Target, a polymerase beta nucleotidyltransferase domain-containing protein from Eubacteriales: MIFDNKALDFGFIRERLKTLPLSLEPFNQQISAVILFGSLVMGKETPLSDVDLAILYRRNLDNDELARVHSHVYGIITDLLETDDIDLINLNTAPLSMKYGAIKQSKILLLNNRKEYIDFWEQTVKQYLDFKPLLDECNKTLLETLAGRAVHG

Starting nanobody, numbered sequentially along its chain: EVQLVESGGGVVQPGGSLRLSCAASGFTISGSSMYWYRQAAGIERELIASILRSGSISYADSVKGRFTISRDNSENTMYLQMNSLRAEDTGLYYCVKVTFVIDDDGNASLELHWGQGTLVTVSS

Computed backbone of the complex, before any changes:
Amino acid sequence: MIFDNKALDFGFIRERLKTLPLSLEPFNQQISAVILFGSLVMGKETPLSDVDLAILYRRNLDNDELARVHSHVYGIITDLLETDDIDLINLNTAPLSMKYGAIKQSKILLLNNRKEYIDFWEQTVKQYLDFKPLLDECNKTLLETLAGRAVHG
Amino acid sequence: EVQLVESGGGVVQPGGSLRLSCAASGFTISGSSMYWYRQAAGIERELIASILRSGSISYADSVKGRFTISRDNSENTMYLQMNSLRAEDTGLYYCVKVTFVIDDDGNASLELHWGQGTLVTVSS
């Protein structure tokens, strides 16, 4: 059994991500936002970590066009980062827990439509708050805030 | 600093009414998404009403038609008018603000700001 054990150079990846807006310029009319999330944002990356990226597309794309654009963008990003150890999430179709996990703590790499992205945040949070909490950290923060205000307030 | 102070809770008989207030400071409520939550003893917290930045309003099915959320931008205060109160409406009521923080480097995070809560008791 042979493992490909080439570790990612996250310093290189972070530097290449700075030019992501230029690489995706041909898709400025299809992409509302691109964000980095996961271990790289939290400073908890390991050699086995992949690069977690998420994209919000403009609302006017049909499913076929969205699929073509998403596939093309994936290729551009793998070329830019010189690796296919990436996870590229389509926020338009992602499950709610994944949407919330991606926006909870992130770095915005490209923001073409601020209003649409803020609306997406607002709706994701509203939907998430309508369901039982899925993340221990969110529940812990809520309980600590309530306890702190009751004691210190 | 973001602060939320709830008031207007108290003891009321079934069928009665109360008006809760959430006085906000450190931000302008007219441009914010705000929520009312309640928690009864031994029960999970329930989102009961929301008013979004856009002005869009929604209610939980359990309170729809009885509760009305509103805000007064001149007083920087959100309200919850509670009519036709029932025993199951007893609980600690909180207002909540969700803040989307984006710094100059593009770092973004979600913050929840909660008030201290105000107690509503509906007793027969």

All structures and outcomes below are computed predictions, untested by experiment.

## Round 1: S54R and F100P

Together, S54R in CDR2 and F100P in CDR3 were predicted to be helpful, and the variant became the running best. Ser54 had no steady partner, whereas Arg54 formed a salt bridge with target Asp119, despite the positive charge of target Lys115 nearby. Phe100 had rested against target Trp121 and Val125, and proline kept only Trp121. The pose shifted, and binder Leu110 also lost Val125. The salt bridge may have outweighed the lost packing, but neither mutation was tested alone.

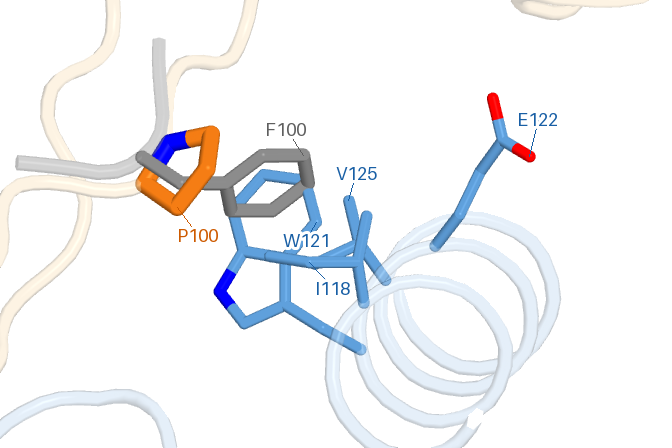
F100P beside target Ile118, Trp121, Glu122 and Val125, with the old side chain gray, the new one orange and target residues blue. These views use one predicted model apiece and draw its polar contacts as dashes; a bond that most other predictions lack is treated as absent in the text.

## Round 2: P100G, D105T and S109N

With P100G, D105T and S109N in CDR3, the nanobody was expected to be a much weaker binder and was discarded. Pro100 had lain against target Trp121, while Asp105 had only grazed target Lys107, and Ser109 target residues 103–105. The variant could not be placed reliably, leaving no new contacts to interpret. Replacing rigid proline with flexible glycine may have loosened the loop, though either other mutation could have contributed.

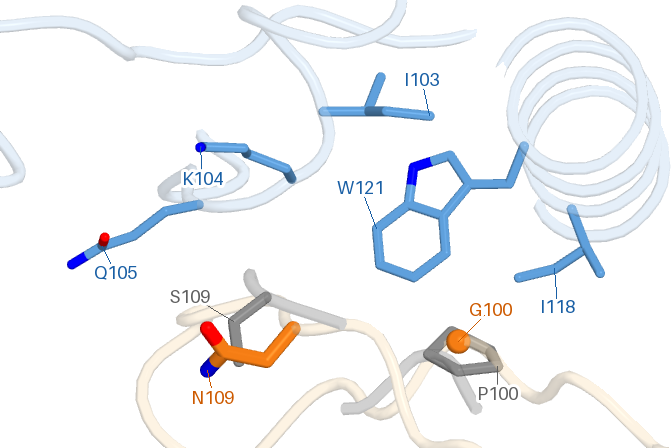
S109N and P100G with target Ile103, Lys104, Gln105, Ile118 and Trp121.

## Round 3: T99A

The CDR3 mutation T99A was predicted to be helpful and was carried forward. Threonine and alanine both merely brushed target Trp121, and elsewhere binder Ser33 lost its packing against target Glu122. These contacts did not explain the gain.

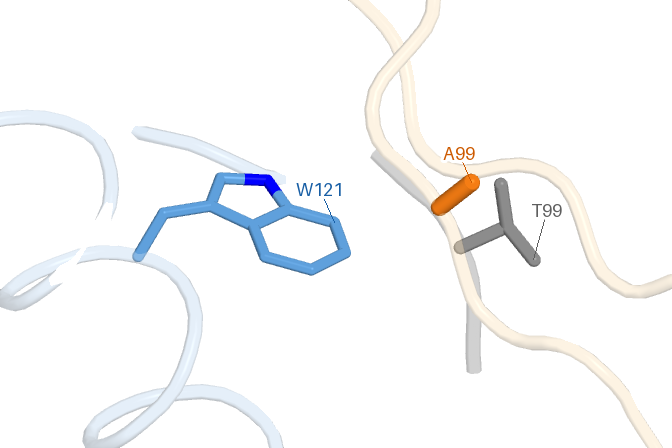
T99A beside target Trp121.

## Round 4: N107I

N107I, also in CDR3, was predicted to be very harmful and was dropped. Asparagine had lightly touched target Ser106 and Lys107. Isoleucine reached target Val41, but three binder neighbours let go of target Ile108: Ile102 and Ala108 lost their packing, and Gly106 its backbone hydrogen bond. The β-branched side chain may have distorted this stretch, gaining one hydrophobic contact at the expense of those around it.

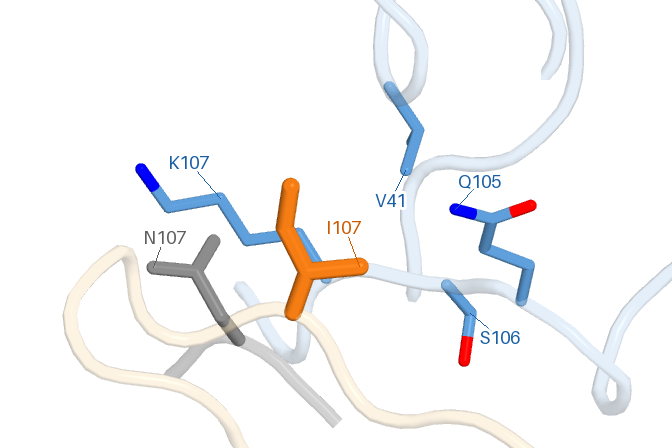
N107I with target Val41, Gln105, Ser106 and Lys107.

## Round 5: L52K

A much weaker binder was expected from L52K in CDR2, so the running best stood. Leucine had nestled against target Glu122 and Lys126, and no dependable pose emerged for lysine. Charged residues can offer their hydrocarbon stems as a packing surface. Lysine probably suited that surface less well and may also have been repelled by target Lys126.

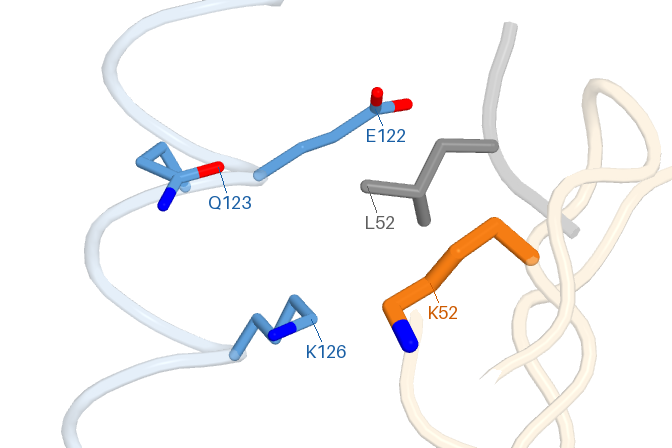
L52K with target Glu122, Gln123 and Lys126.

## Round 6: L52I and V98I

The pairing of L52I in CDR2 with V98I in CDR3 was predicted to be harmful and was not kept. Ile52 retained leucine's packing against target Lys126 but lost Glu122. Val98 had sat against target Trp121, whereas the larger Ile98 only skimmed target Trp121, Val125 and Leu129. Both mutations preserved hydrophobicity, suggesting that shape mattered at one or both sites.

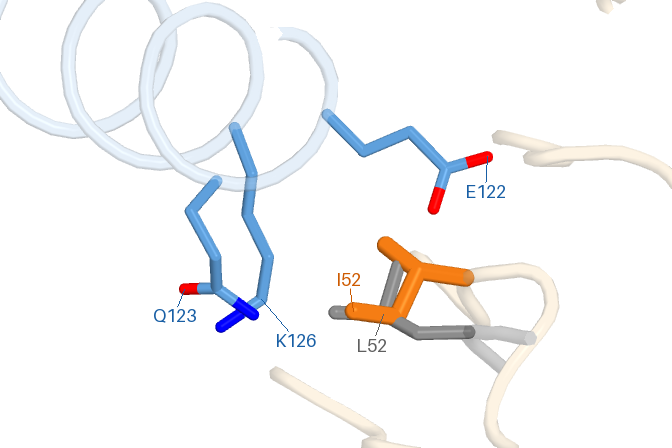
L52I with target Glu122, Gln123 and Lys126.

## Round 7: N107Y

N107Y was predicted to be harmless but brought no advantage, and the running best was unchanged. In place of asparagine's glancing contacts, tyrosine lay against target Val41 and Lys107, while binder Ser50 gained packing against target Lys126. Unlike isoleucine, tyrosine left the contacts with target Ile108 intact, which may explain why it was tolerated.

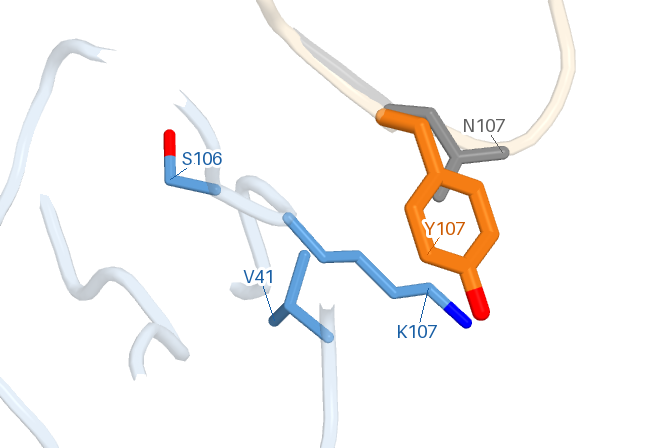
N107Y with target Val41, Ser106 and Lys107.

## Round 8: D105P

The D105P variant was expected to be a far weaker binder and was set aside. Asp105 had made only marginal contact with target Lys107, and the variant had no reliable placement. With so little direct contact to lose, the likelier cause lay in the CDR3 backbone, where proline would restrict rotation and remove an amide hydrogen.

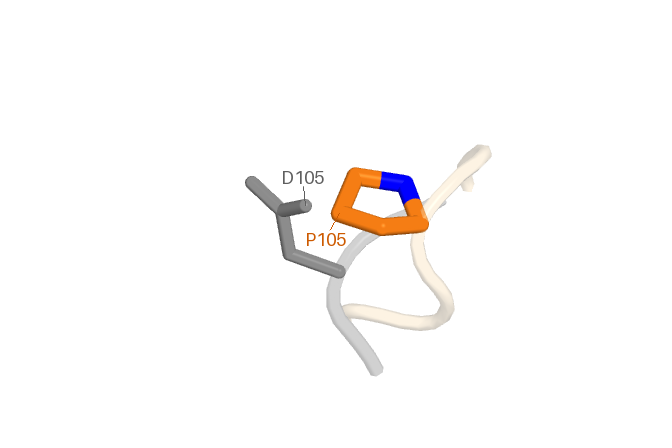
D105P, with the variant laid onto the earlier design's pose and no target residue near enough to draw.

## Round 9: R54K and D105R

Combining R54K with D105R was predicted to be neutral, and neither was adopted. Lys54, like arginine, formed a salt bridge with target Asp119 close to target Lys115. Arg105 grazed target Lys107 just as aspartate had, and binder Ser33 regained packing against target Glu122. Unless opposing effects cancelled, position 54 accepted either positive residue and position 105 tolerated charge reversal.

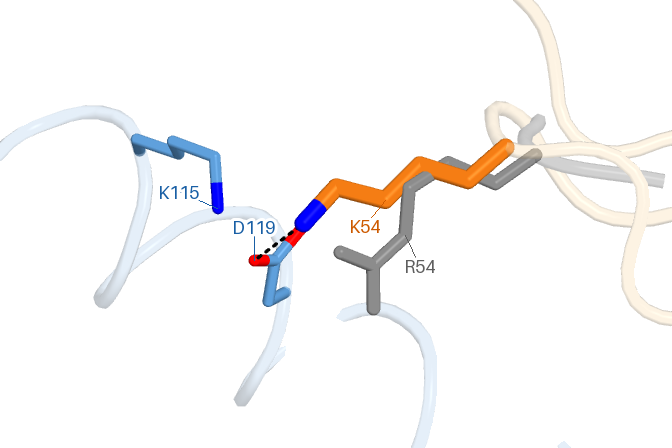
R54K with target Lys115 and Asp119.

## Round 10: L52I and L110F

L52I, this time with L110F in CDR3, was predicted to be very harmful, so both leucines stayed. Ile52 gave up leucine's packing against target Glu122 and Lys126 for faint contact with Glu122 and Gln123. Leu110 had fitted against target Tyr100, Trp121 and Val125 and made a backbone hydrogen bond with target Lys104. Phenylalanine packed against target Tyr100, Lys104 and Trp121 but lost Val125 and the hydrogen bond. Its bulky ring may have displaced the backbone, although the two mutations' costs could not be separated.

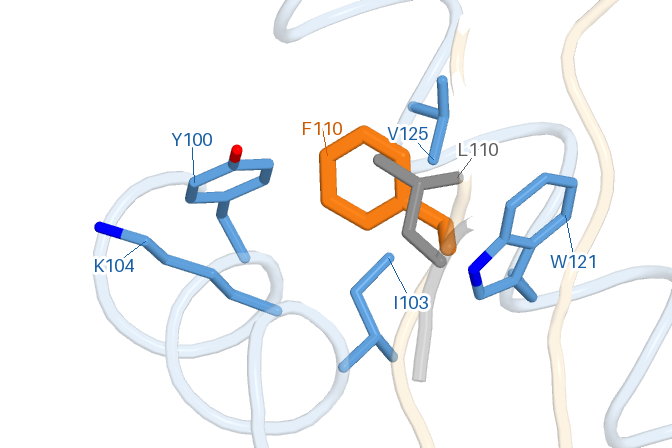
L110F with target Tyr100, Ile103, Lys104, Trp121 and Val125.

## Round 11: R54H

R54H was expected to give a weaker binder, and arginine was retained. Histidine avoided the close approach to target Lys115 but exchanged the salt bridge with target Asp119 for a hydrogen bond. Since histidine is mostly uncharged at neutral pH, this suggested that a full positive charge was worth the nearby repulsion.

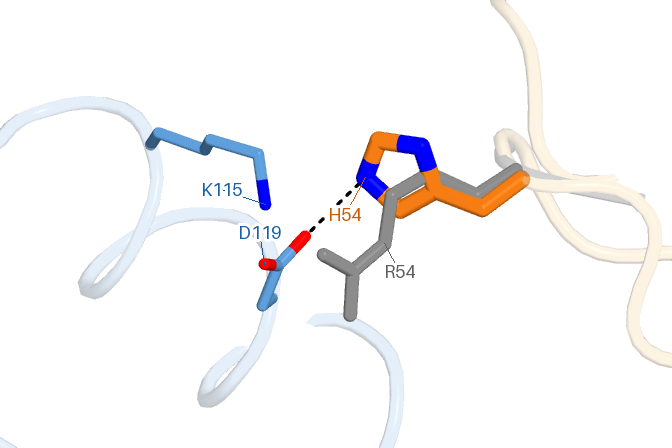
R54H with target Lys115 and Asp119, the old binder laid onto the new pose.

## Round 12: A108V

A stronger binder was expected from A108V in CDR3, and it became the running best. Valine preserved alanine's backbone hydrogen bond with target Ser106 and its packing against target Ile108, while binder Ser33 recovered packing against target Glu122. The larger hydrophobic side chain may have filled the space more fully, though its partners were unchanged.

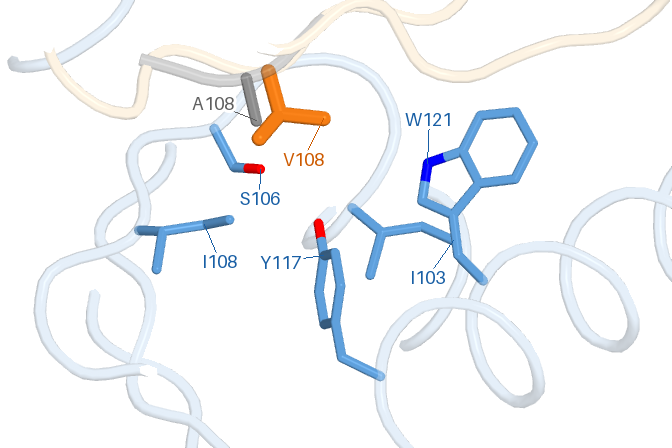
A108V with target Ile103, Ser106, Ile108, Tyr117 and Trp121.

## Round 13: R53H and P100F

R53H in CDR2 and the reversion P100F were jointly predicted to be very harmful and were rejected. Arg53 had packed against target Ile118 and Glu122, formed a salt bridge with Asp119 and hydrogen-bonded through its backbone to Glu122. Pro100 had rested on target Trp121. No trustworthy pose was found for the variant. Losing arginine's charge and reach was a plausible cause, but restoring phenylalanine could also have mattered.

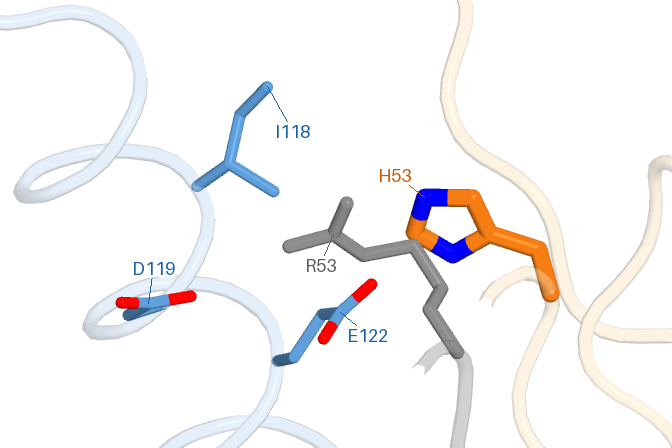
R53H with target Ile118, Asp119 and Glu122.

## Round 14: A99S, S109T and E111D

The CDR3 mutations A99S, S109T and E111D were predicted to be harmless as a set, without displacing the running best. As before, position 99 brushed target Trp121, position 109 skirted target Lys104 and Gln105, and position 111 had no lasting partner. Binder Glu44 came near the similarly charged target Asp136, with no evident net cost. These peripheral sites apparently tolerated conservative changes.

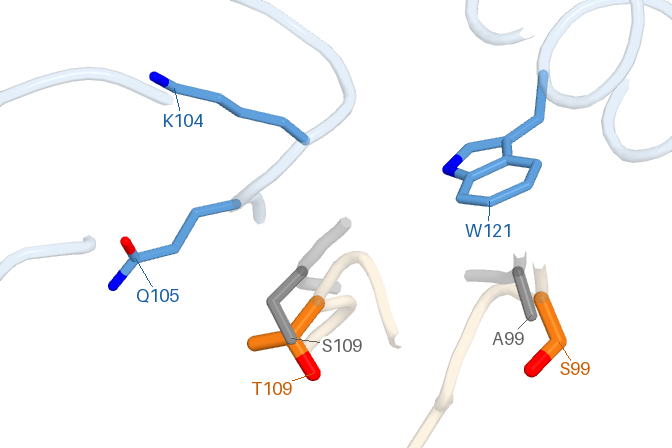
S109T and A99S with target Lys104, Gln105 and Trp121.

## Round 15: S33G, V101L and N107Y

S33G in CDR1, with V101L and N107Y in CDR3, was predicted to be helpful, and all three were kept. Ser33 had packed against and hydrogen-bonded to target Glu122, which glycine held through a backbone hydrogen bond. Neither valine nor leucine at 101 made steady target contact. Tyr107 again settled against target Val41 and Lys107, while binder Leu110 lost packing against target Lys104. N107Y had been neutral in an earlier background, so the gain could have come from the other mutations or from the combination.

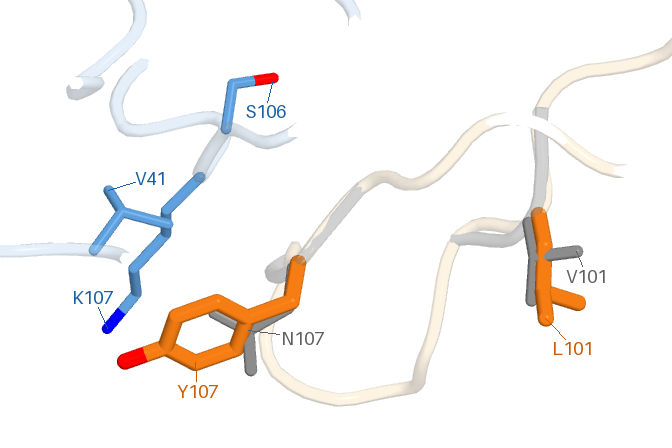
N107Y and V101L with target Val41, Ser106 and Lys107.

## The overall best design

The best design carried S33G, S54R, T99A, F100P, V101L, N107Y and A108V. It was expected to be a much stronger binder than the starting nanobody, and its interface was modelled with confidence.

Final sequence: EVQLVESGGGVVQPGGSLRLSCAASGFTISGSGMYWYRQAAGIERELIASILRRGSISYADSVKGRFTISRDNSENTMYLQMNSLRAEDTGLYYCVKVAPLIDDDGYVSLELHWGQGTLVTVSS

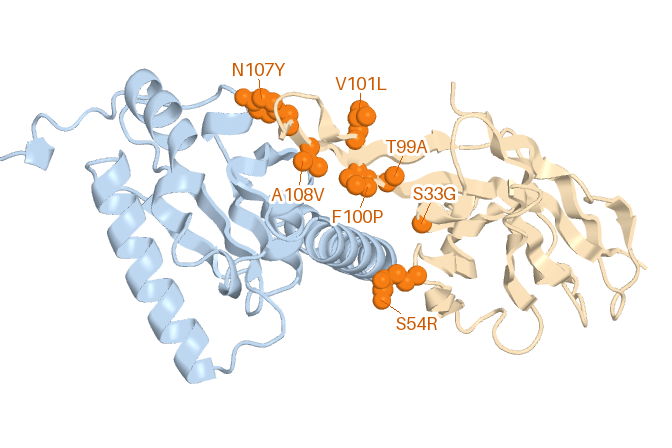
The whole final complex, with the target pale blue, the binder pale orange and side chains that differ from the start as orange spheres.

## What the predictions favored

Along the target helix from Ile118 to Asp130, the predictions favored positive charge facing Asp119, supplied by binder Arg53 and by arginine or lysine at 54. Hydrophobic binder residues provided packing: Leu52 against target Glu122 and Lys126, Val98 and Pro100 against Trp121, and Tyr35 and Leu47 against Leu129. Binder Gly33 and Ser58 added hydrogen bonds to target Glu122 and Lys126, respectively.

At and beside the target's strand, they favored backbone pairing of binder Gly106, Val108 and Leu110 with target Ile108, Ser106 and Lys104, respectively. Aliphatic side chains accompanied this pairing, with binder Ile102 and Val108 against target Ile108, and binder Leu110 against target Trp121 and Val125.

In the binder, the predictions argued against lysine at 52, histidine at 54, proline at 105 and isoleucine at 107, where asparagine or tyrosine served. Isoleucine at 52 or 98, histidine at 53, glycine or phenylalanine at 100 and phenylalanine at 110 were also suspect, though they were judged only alongside other mutations.